# Design review: a minibinder against a DUF4360 protein

The starting design is a 66-residue helical minibinder set against the strands and loops of a DUF4360 domain-containing protein from Pseudomonadota. All structures and binding outcomes here are computed, not measured.

Target sequence: MKTLSTIIAAATLALVANTAAAAPSNNSVYFQDPAIAGSGCPGGTTDYAITPDGQTLTILFDSYVADPGNLSCNIAIPVHVPNGFQVSLMTADYRGFVQGRAELRRSYFFAGSTGPSLVTPMSSASGKDYTQRDNLLTMSESFARCGQDVNLRINSRIRTRTNSSSISVDSLDLNNGMIFHLKYKRCNS

Starting binder: RRPRLSLEAFRAIVDDLQRLVDEGVWIDRAVIRRVLARYVRNPEVLRRAVDLHYRIFGGFGADRRR

In silico complex, binder last:
Amino acid sequence: MKTLSTIIAAATLALVANTAAAAPSNNSVYFQDPAIAGSGCPGGTTDYAITPDGQTLTILFDSYVADPGNLSCNIAIPVHVPNGFQVSLMTADYRGFVQGRAELRRSYFFAGSTGPSLVTPMSSASGKDYTQRDNLLTMSESFARCGQDVNLRINSRIRTRTNSSSISVDSLDLNNGMIFHLKYKRCNS
Amino acid sequence: RRPRLSLEAFRAIVDDLQRLVDEGVWIDRAVIRRVLARYVRNPEVLRRAVDLHYRIFGGFGADRRR
């Protein structure tokens, strides 16, 4: 326990706490702990971090490597959405390495609604690091239901096109964009 | 194929950086590099790990130094 050895009076300690770490409030949209599973991300081969404000989720993959191969990784992310909010923009950045000819596939689902389904072929004779950014428009209907988190699901797959090719996904960053209020109904208690 | 940041190192670094944020330390690349040096020796892994953790923690904390 840190002693208050400073000259600061005890009555002012509350003001110092206001400058502490940023944390998501119940009145903001924020990411929560993901569930991660697939042949490219078996148990014990991933970890993740959420920023202190809850606005970015980063997943680190230890084993999502096709060298060669065809692997999948499915991710389910609870998103807290307060009444009257809508998540209007989200980006997903896939980062990894590619050599030869390969592809990254991904499909997005938010709150039960089907989002984009994308295929990005990649090639590099000598090998290169890549970043693939997806810009997502996400609409949430959760304002009609109190206290419910909504689920973002990502189904991904990597595949090599030749036996001499390789592709990995080393990380995925999900960033929450602008947030604005929508009209809502209050809960019946 | 290429060397990677281990999951164990990733978690330890995240925990250290979160503690610094909780203590009000401003997180910039220099702070991140100092923390990472305790866990990572390979220069290419270090460069990528600094970028990774800056995306998570950059700009958080109460800044006492500029």

The binder's N-terminal loop reaches the target's D67, D129 and D170 with R1, R2 and R4. Helix 1 lays L7, F10, R11 and V14 along target residues T45 to A49 and L60. From helix 3, R55 sits by the target's R95 and D173, while I56, F57 and, in the next loop, F60 gather around the target's A49 to D53. All mutations are in the binder.

## Round 1: I56N

I56N weakens predicted binding to the target. In helix 3, isoleucine packs against the target's A49, T51 and T58. Asparagine exchanges that for a hydrogen bond to T58, and the pose shifts. Here the bond apparently cannot repay the lost packing, so the starting design remains the current lead.

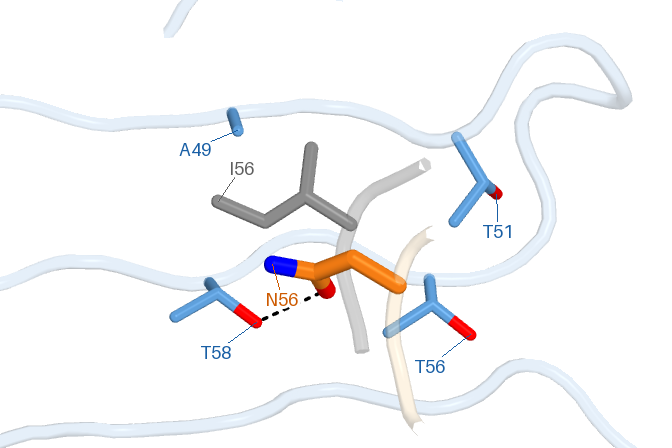
I56N near target A49, T51, T56 and T58, with the old side chain gray, the new one orange and target residues blue. In every panel, a dashed line is a polar contact in that particular model; the discussion ignores those that don't recur across predictions.

## Round 2: L7H

Once L7H is introduced, the predicted interaction weakens sharply. L7, in helix 1, nestles among the target's T45, T46, L60 and D62, and with histidine the binder has no reliable placement. A flat, polar ring probably fits this patch less well than leucine does. L7 stays.

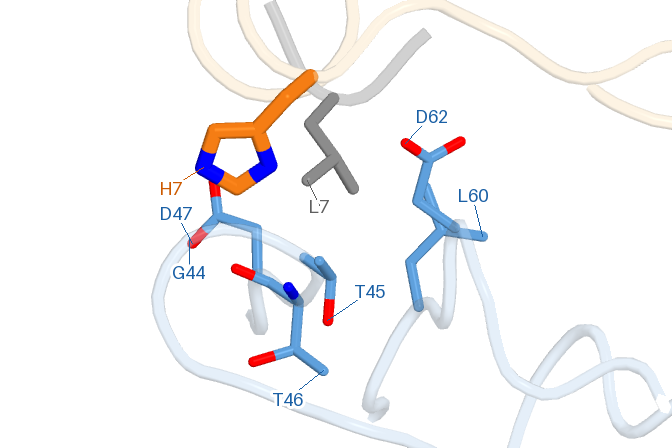
L7H, overlaid on the lead's pose, near target T45, T46, L60 and D62.

## Round 3: R4G and R55Q

Following R4G and R55Q, the modelled complex is far less stable. R4 and R55 form salt bridges with the target's D170 and D173 respectively, although R55 also lies near the like charge of target R95. Neither replacement can form a salt bridge, and no dependable pose emerges. The two effects cannot be separated, and both mutations are dropped.

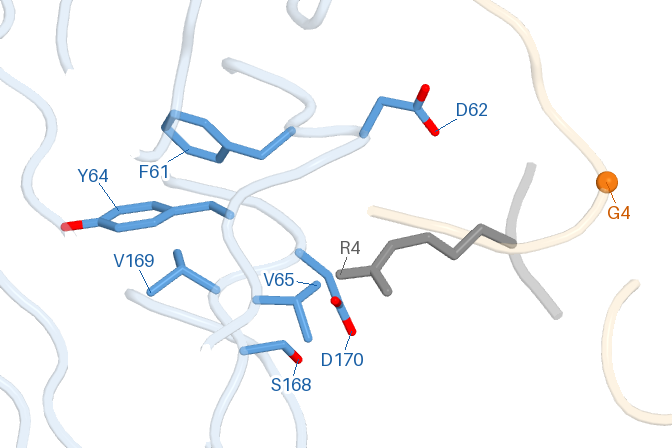
R4G, overlaid on the lead's pose, near target D62, V65 and D170.

## Round 4: F10L and V14M

F10L with V14M greatly weakens predicted binding. In helix 1, F10 rests on the target's D47, Y48 and L60, and V14 on A49. The variant's placement is uncertain. Both replacements are hydrophobic, which suggests that shape matters: leucine may cover too little surface, or methionine may crowd the strand. Neither is kept.

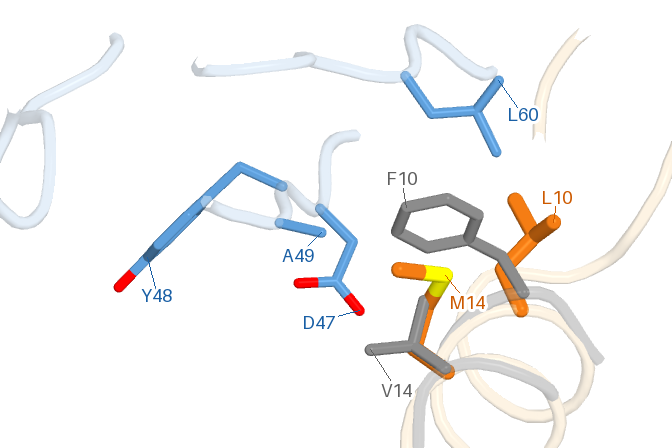
F10L and V14M, overlaid on the lead's pose, near target D47, Y48, A49 and L60.

## Round 5: D15E, Q18R and R55P

With D15E, Q18R and R55P introduced, the computed interaction weakens severely. In helix 1, D15 has no regular partner and Q18 only grazes the target's P52. Proline at 55 removes the salt bridge to target D173 and could distort helix 3, a plausible but untested reason why no clear pose remains. The current lead stands.

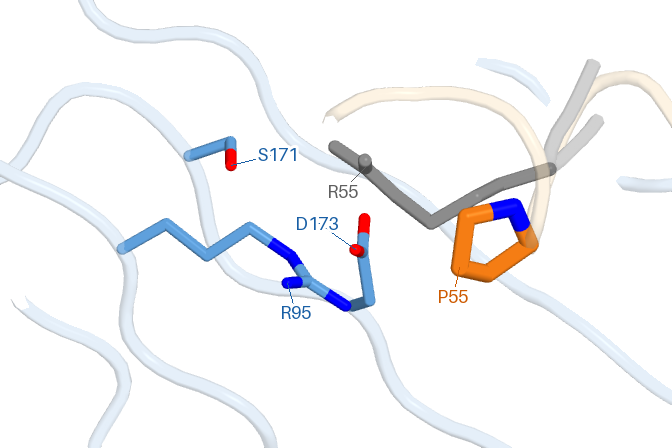
R55P near target R95, S171 and D173.

## Round 6: Q18F, D22L and I56S

After Q18F, D22L and I56S, the complex is predicted to be much less stable. Q18 and D22 only brush the target, at P52 and A21, whereas I56 packs on its A49, T51 and T58. The variant cannot be placed with confidence. Serine may be too small to fill that space, though the two new hydrophobic residues could also contribute. All three are discarded.

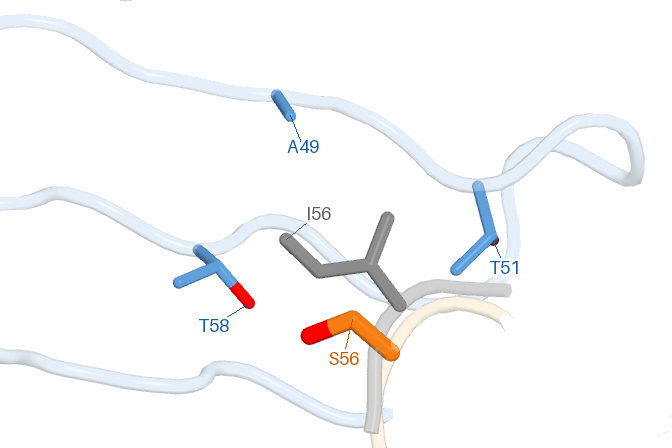
I56S, overlaid on the lead's pose, near target A49, T51 and T58.

## Round 7: Q18Y, R55S and I56N

Together, Q18Y, R55S and I56N strengthen predicted binding. Where glutamine hardly reaches, Y18 packs on the target's I50 and P52 and hydrogen-bonds to the I50 backbone. S55 gives up the salt bridge to target D173 but removes a positive charge beside target R95. N56 lies against target T56 and hydrogen-bonds to T58. The binder's L5 also gains target L60, and F10 extends onto A49 and T58.

Since I56N alone is unfavorable, its partners evidently matter, but neither can be credited individually. This variant becomes the current lead.

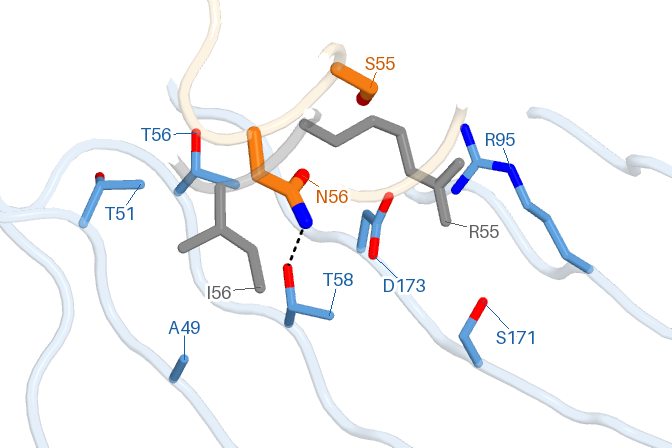
I56N and R55S near target T56, T58, R95 and D173.

## Round 8: Y18Q, L52I and N56I

Once Y18Q, L52I and N56I are introduced, the predicted interaction weakens drastically, leaving no trustworthy pose. The two reversions remove the side chains that hydrogen-bond to the target's I50 and T58, while L52I reshapes a helix 3 residue lying on target T58 and S171. S55 is still present, so it seems insufficient to explain the previous gain. The current lead is retained.

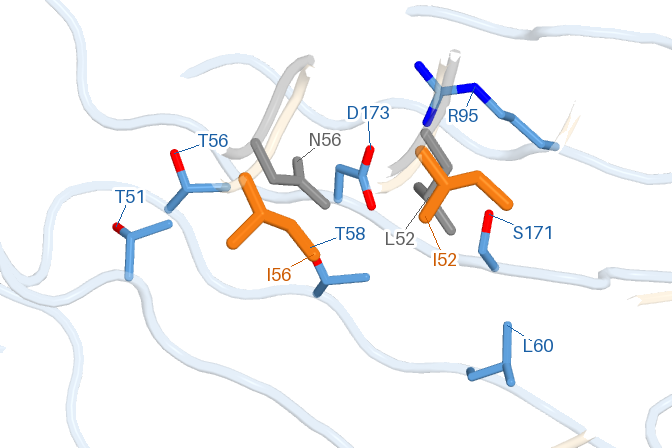
N56I and L52I, overlaid on the lead's pose, near target T56, T58 and S171.

## Round 9: R33E

Following R33E, the modelled complex is more stable. Position 33 is in helix 2, and neither residue makes a lasting contact with the target, so the contacts do not explain the gain. Reducing the positive charge of this arginine-rich binder might help indirectly. E33 joins the current lead.

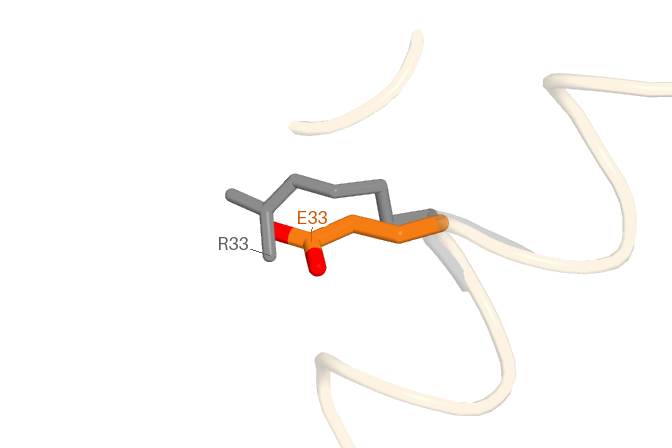
R33E, with no target residue close enough to be drawn.

## Round 10: L7N, R11Q and F60E

L7N, R11Q and F60E together weaken predicted binding markedly, and the pose becomes unreliable. Asparagine replaces the leucine that sits on the target's T45, T46, L60 and D62. Glutamine cannot keep R11's salt bridge to target D47. Glutamate puts a negative charge where F60 covers target T51, P52 and the acidic D53. Any of these could be costly, and none is carried forward.

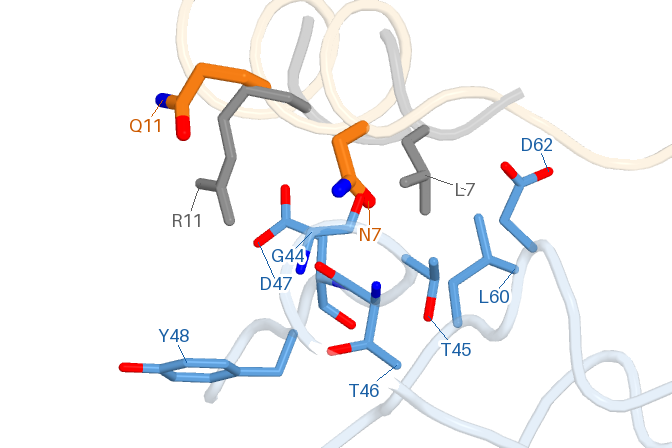
L7N and R11Q, overlaid on the lead's pose, near target T46, D47, Y48 and L60.

## Round 11: R4H

With R4H introduced, the computed interaction is far weaker. R4 hydrogen-bonds to the backbone of the target's D62 and both packs and pairs with D170. The shorter, mostly neutral histidine offers only a hydrogen bond to D62. The pose moves, and the binder's R1 loses its salt bridge to target D67. The loop seems to lose its hold on these acids, and the current lead keeps R4.

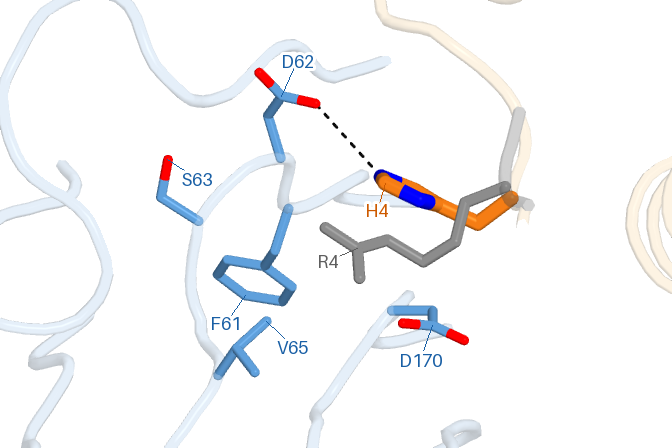
R4H near target D62, V65 and D170.

## Round 12: R2S, Y18K and L52V

After R2S, Y18K and L52V, the predicted complex is much less stable and has no well-defined pose. Serine removes the arginine that lies on the target's F97 and bridges D129 and D170. Lysine replaces the ring on target I50 and P52, and valine shortens the side chain touching T58. The cost cannot be apportioned, and the current lead is unchanged.

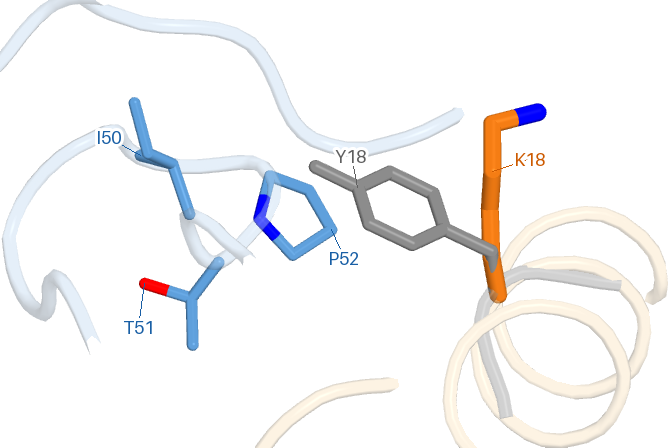
Y18K, overlaid on the lead's pose, near target I50, T51 and P52.

## Round 13: R4H and F57W

R4H with F57W strengthens predicted binding. At this stage F57, in helix 3, touches the target's T51, and the larger tryptophan covers P52 as well. H4 again hydrogen-bonds to target D62 and gives up D170. This time the binder's R1 leaves target D67 for D170 and V65, and R2 gains a hydrogen bond to the target's G96 backbone. Y18 loses its packing on target I50.

F57W is the only difference from round 11, so it accounts for the turnaround, perhaps by steadying the pose while R1 takes over the salt bridge. Whether H4 itself helps is unknown. Both enter the current lead.

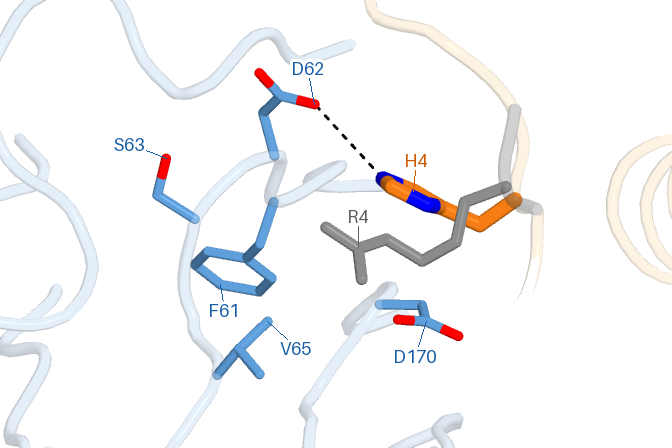
R4H near target D62, S63, V65 and D170.

## Round 14: L7Y and R47D

Once L7Y and R47D are introduced, the predicted interaction weakens greatly. Of leucine's target partners, tyrosine keeps only T46, losing T45, L60 and D62, so the ring looks too bulky. In helix 3, R47 skims target D129, while aspartate makes no consistent contact. The binder's N56 gains a hydrogen bond to target D173, but L52 comes off target R95. Neither mutation is adopted.

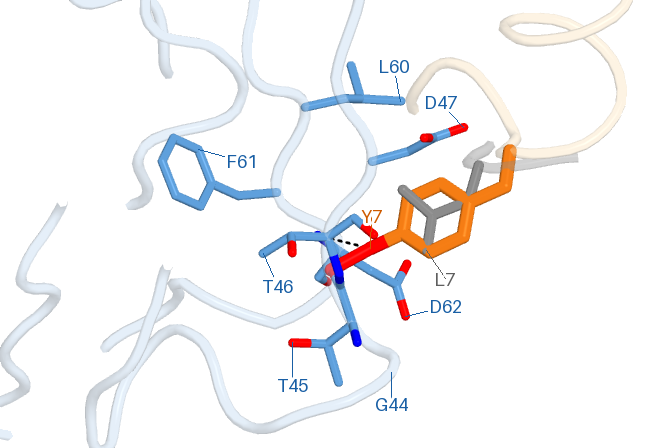
L7Y near target T45, T46, L60 and D62.

## Round 15: H4K and L52R

Following H4K and L52R, the modelled complex is about equally stable. K4 packs on the target's D62, hydrogen-bonds to its backbone and pairs with D170, but R1 loses its own bridge to that acid. R52 trades leucine's packing on target T58 and R95 for contact with D173. Gains and losses may cancel, and the current lead stays.

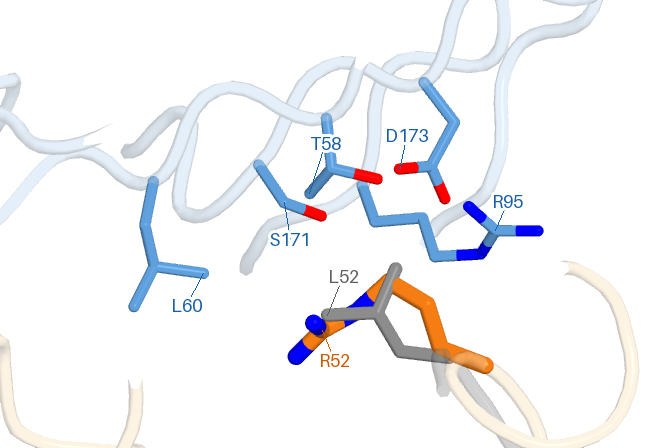
L52R near target T58, R95 and D173.

## Round 16: F10V and R48F

F10V with R48F sharply weakens predicted binding, and the binder's position becomes uncertain. F10 spans the target's D47, Y48, A49, T58 and L60, a stretch probably too broad for valine. R48F also removes a salt bridge from helix 3 to target D129. Either loss could be responsible, and both mutations are set aside.

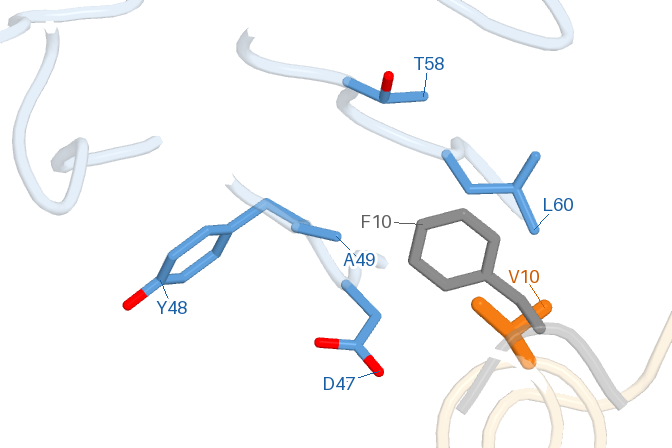
F10V, overlaid on the lead's pose, near target D47, Y48, A49, T58 and L60.

## Round 17: L52I

With L52I introduced, the predicted interaction is essentially unaltered. Isoleucine keeps the packing on the target's R95 but loses T58, and the binder's R2 drops its bond to target G96. This tolerance suggests that the reversions caused the decline in round 8, although the background differs. The current lead keeps L52.

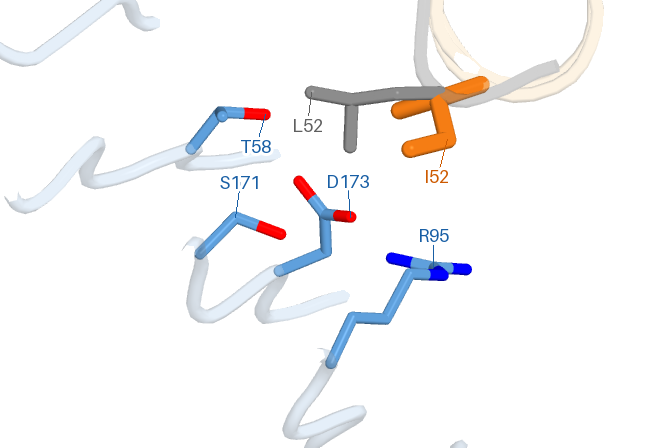
L52I near target T58, R95, S171 and D173.

## Round 18: F10Y and F60Y

After F10Y and F60Y, the computed complex is far less stable, with no convincing pose. Each mutation adds just a hydroxyl, one to the ring lying across the target's strands, the other to the ring on target T51, P52 and D53. A hydroxyl may clash or be buried without a partner, but at which site is unresolved. Both phenylalanines stay.

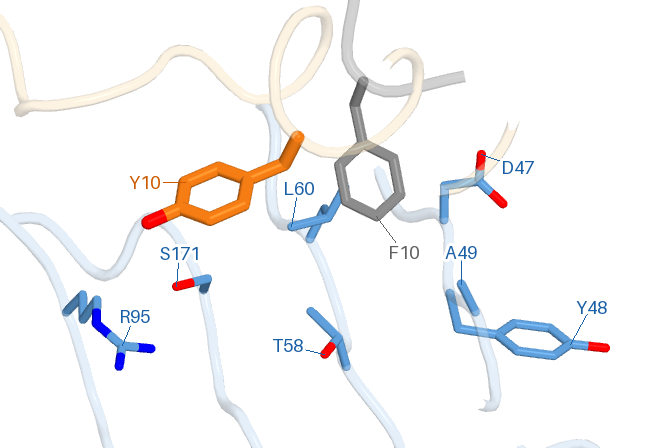
F10Y near target D47, Y48, A49, T58 and L60.

## What this target wants from a binder

The best design comes from round 13 and carries R4H, Q18Y, R33E, R55S, I56N and F57W. It is predicted to bind far better than the start, with a confidently modelled interface.

Final binder: RRPHLSLEAFRAIVDDLYRLVDEGVWIDRAVIERVLARYVRNPEVLRRAVDLHYSNWGGFGADRRR

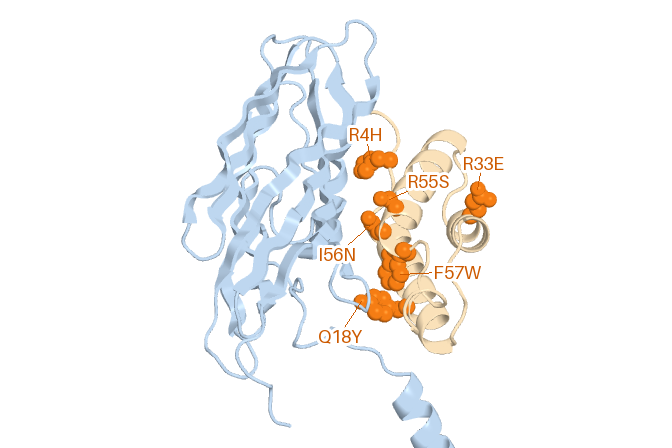
The final complex, with the target pale blue, the binder pale orange and side chains that differ from the start as orange spheres.

The predictions favor closely fitted hydrophobic side chains on the target's strands: the binder's L7 and F10 around target L60, flanked by L5 and V14. Around target P52 they favor aromatics, namely Y18, W57 and F60. Polar groups suit sites with a partner, as with Y18 at the target's I50 backbone and N56 at T58, though N56 is favored only alongside Y18 and S55.

The favored design also meets the target's acids with arginines: R1 and R2 at D170, R2 and R48 at D129, R11 at D47 and R64 at D53. Position 52 shows some latitude, and E33 helps without any visible contact.

The predictions argue against rings or polar residues at position 7, any of the tested replacements for F10, and histidine at 4 without W57. Much of this evidence, including all of it for F10, comes from combined mutations, so individual preferences remain provisional.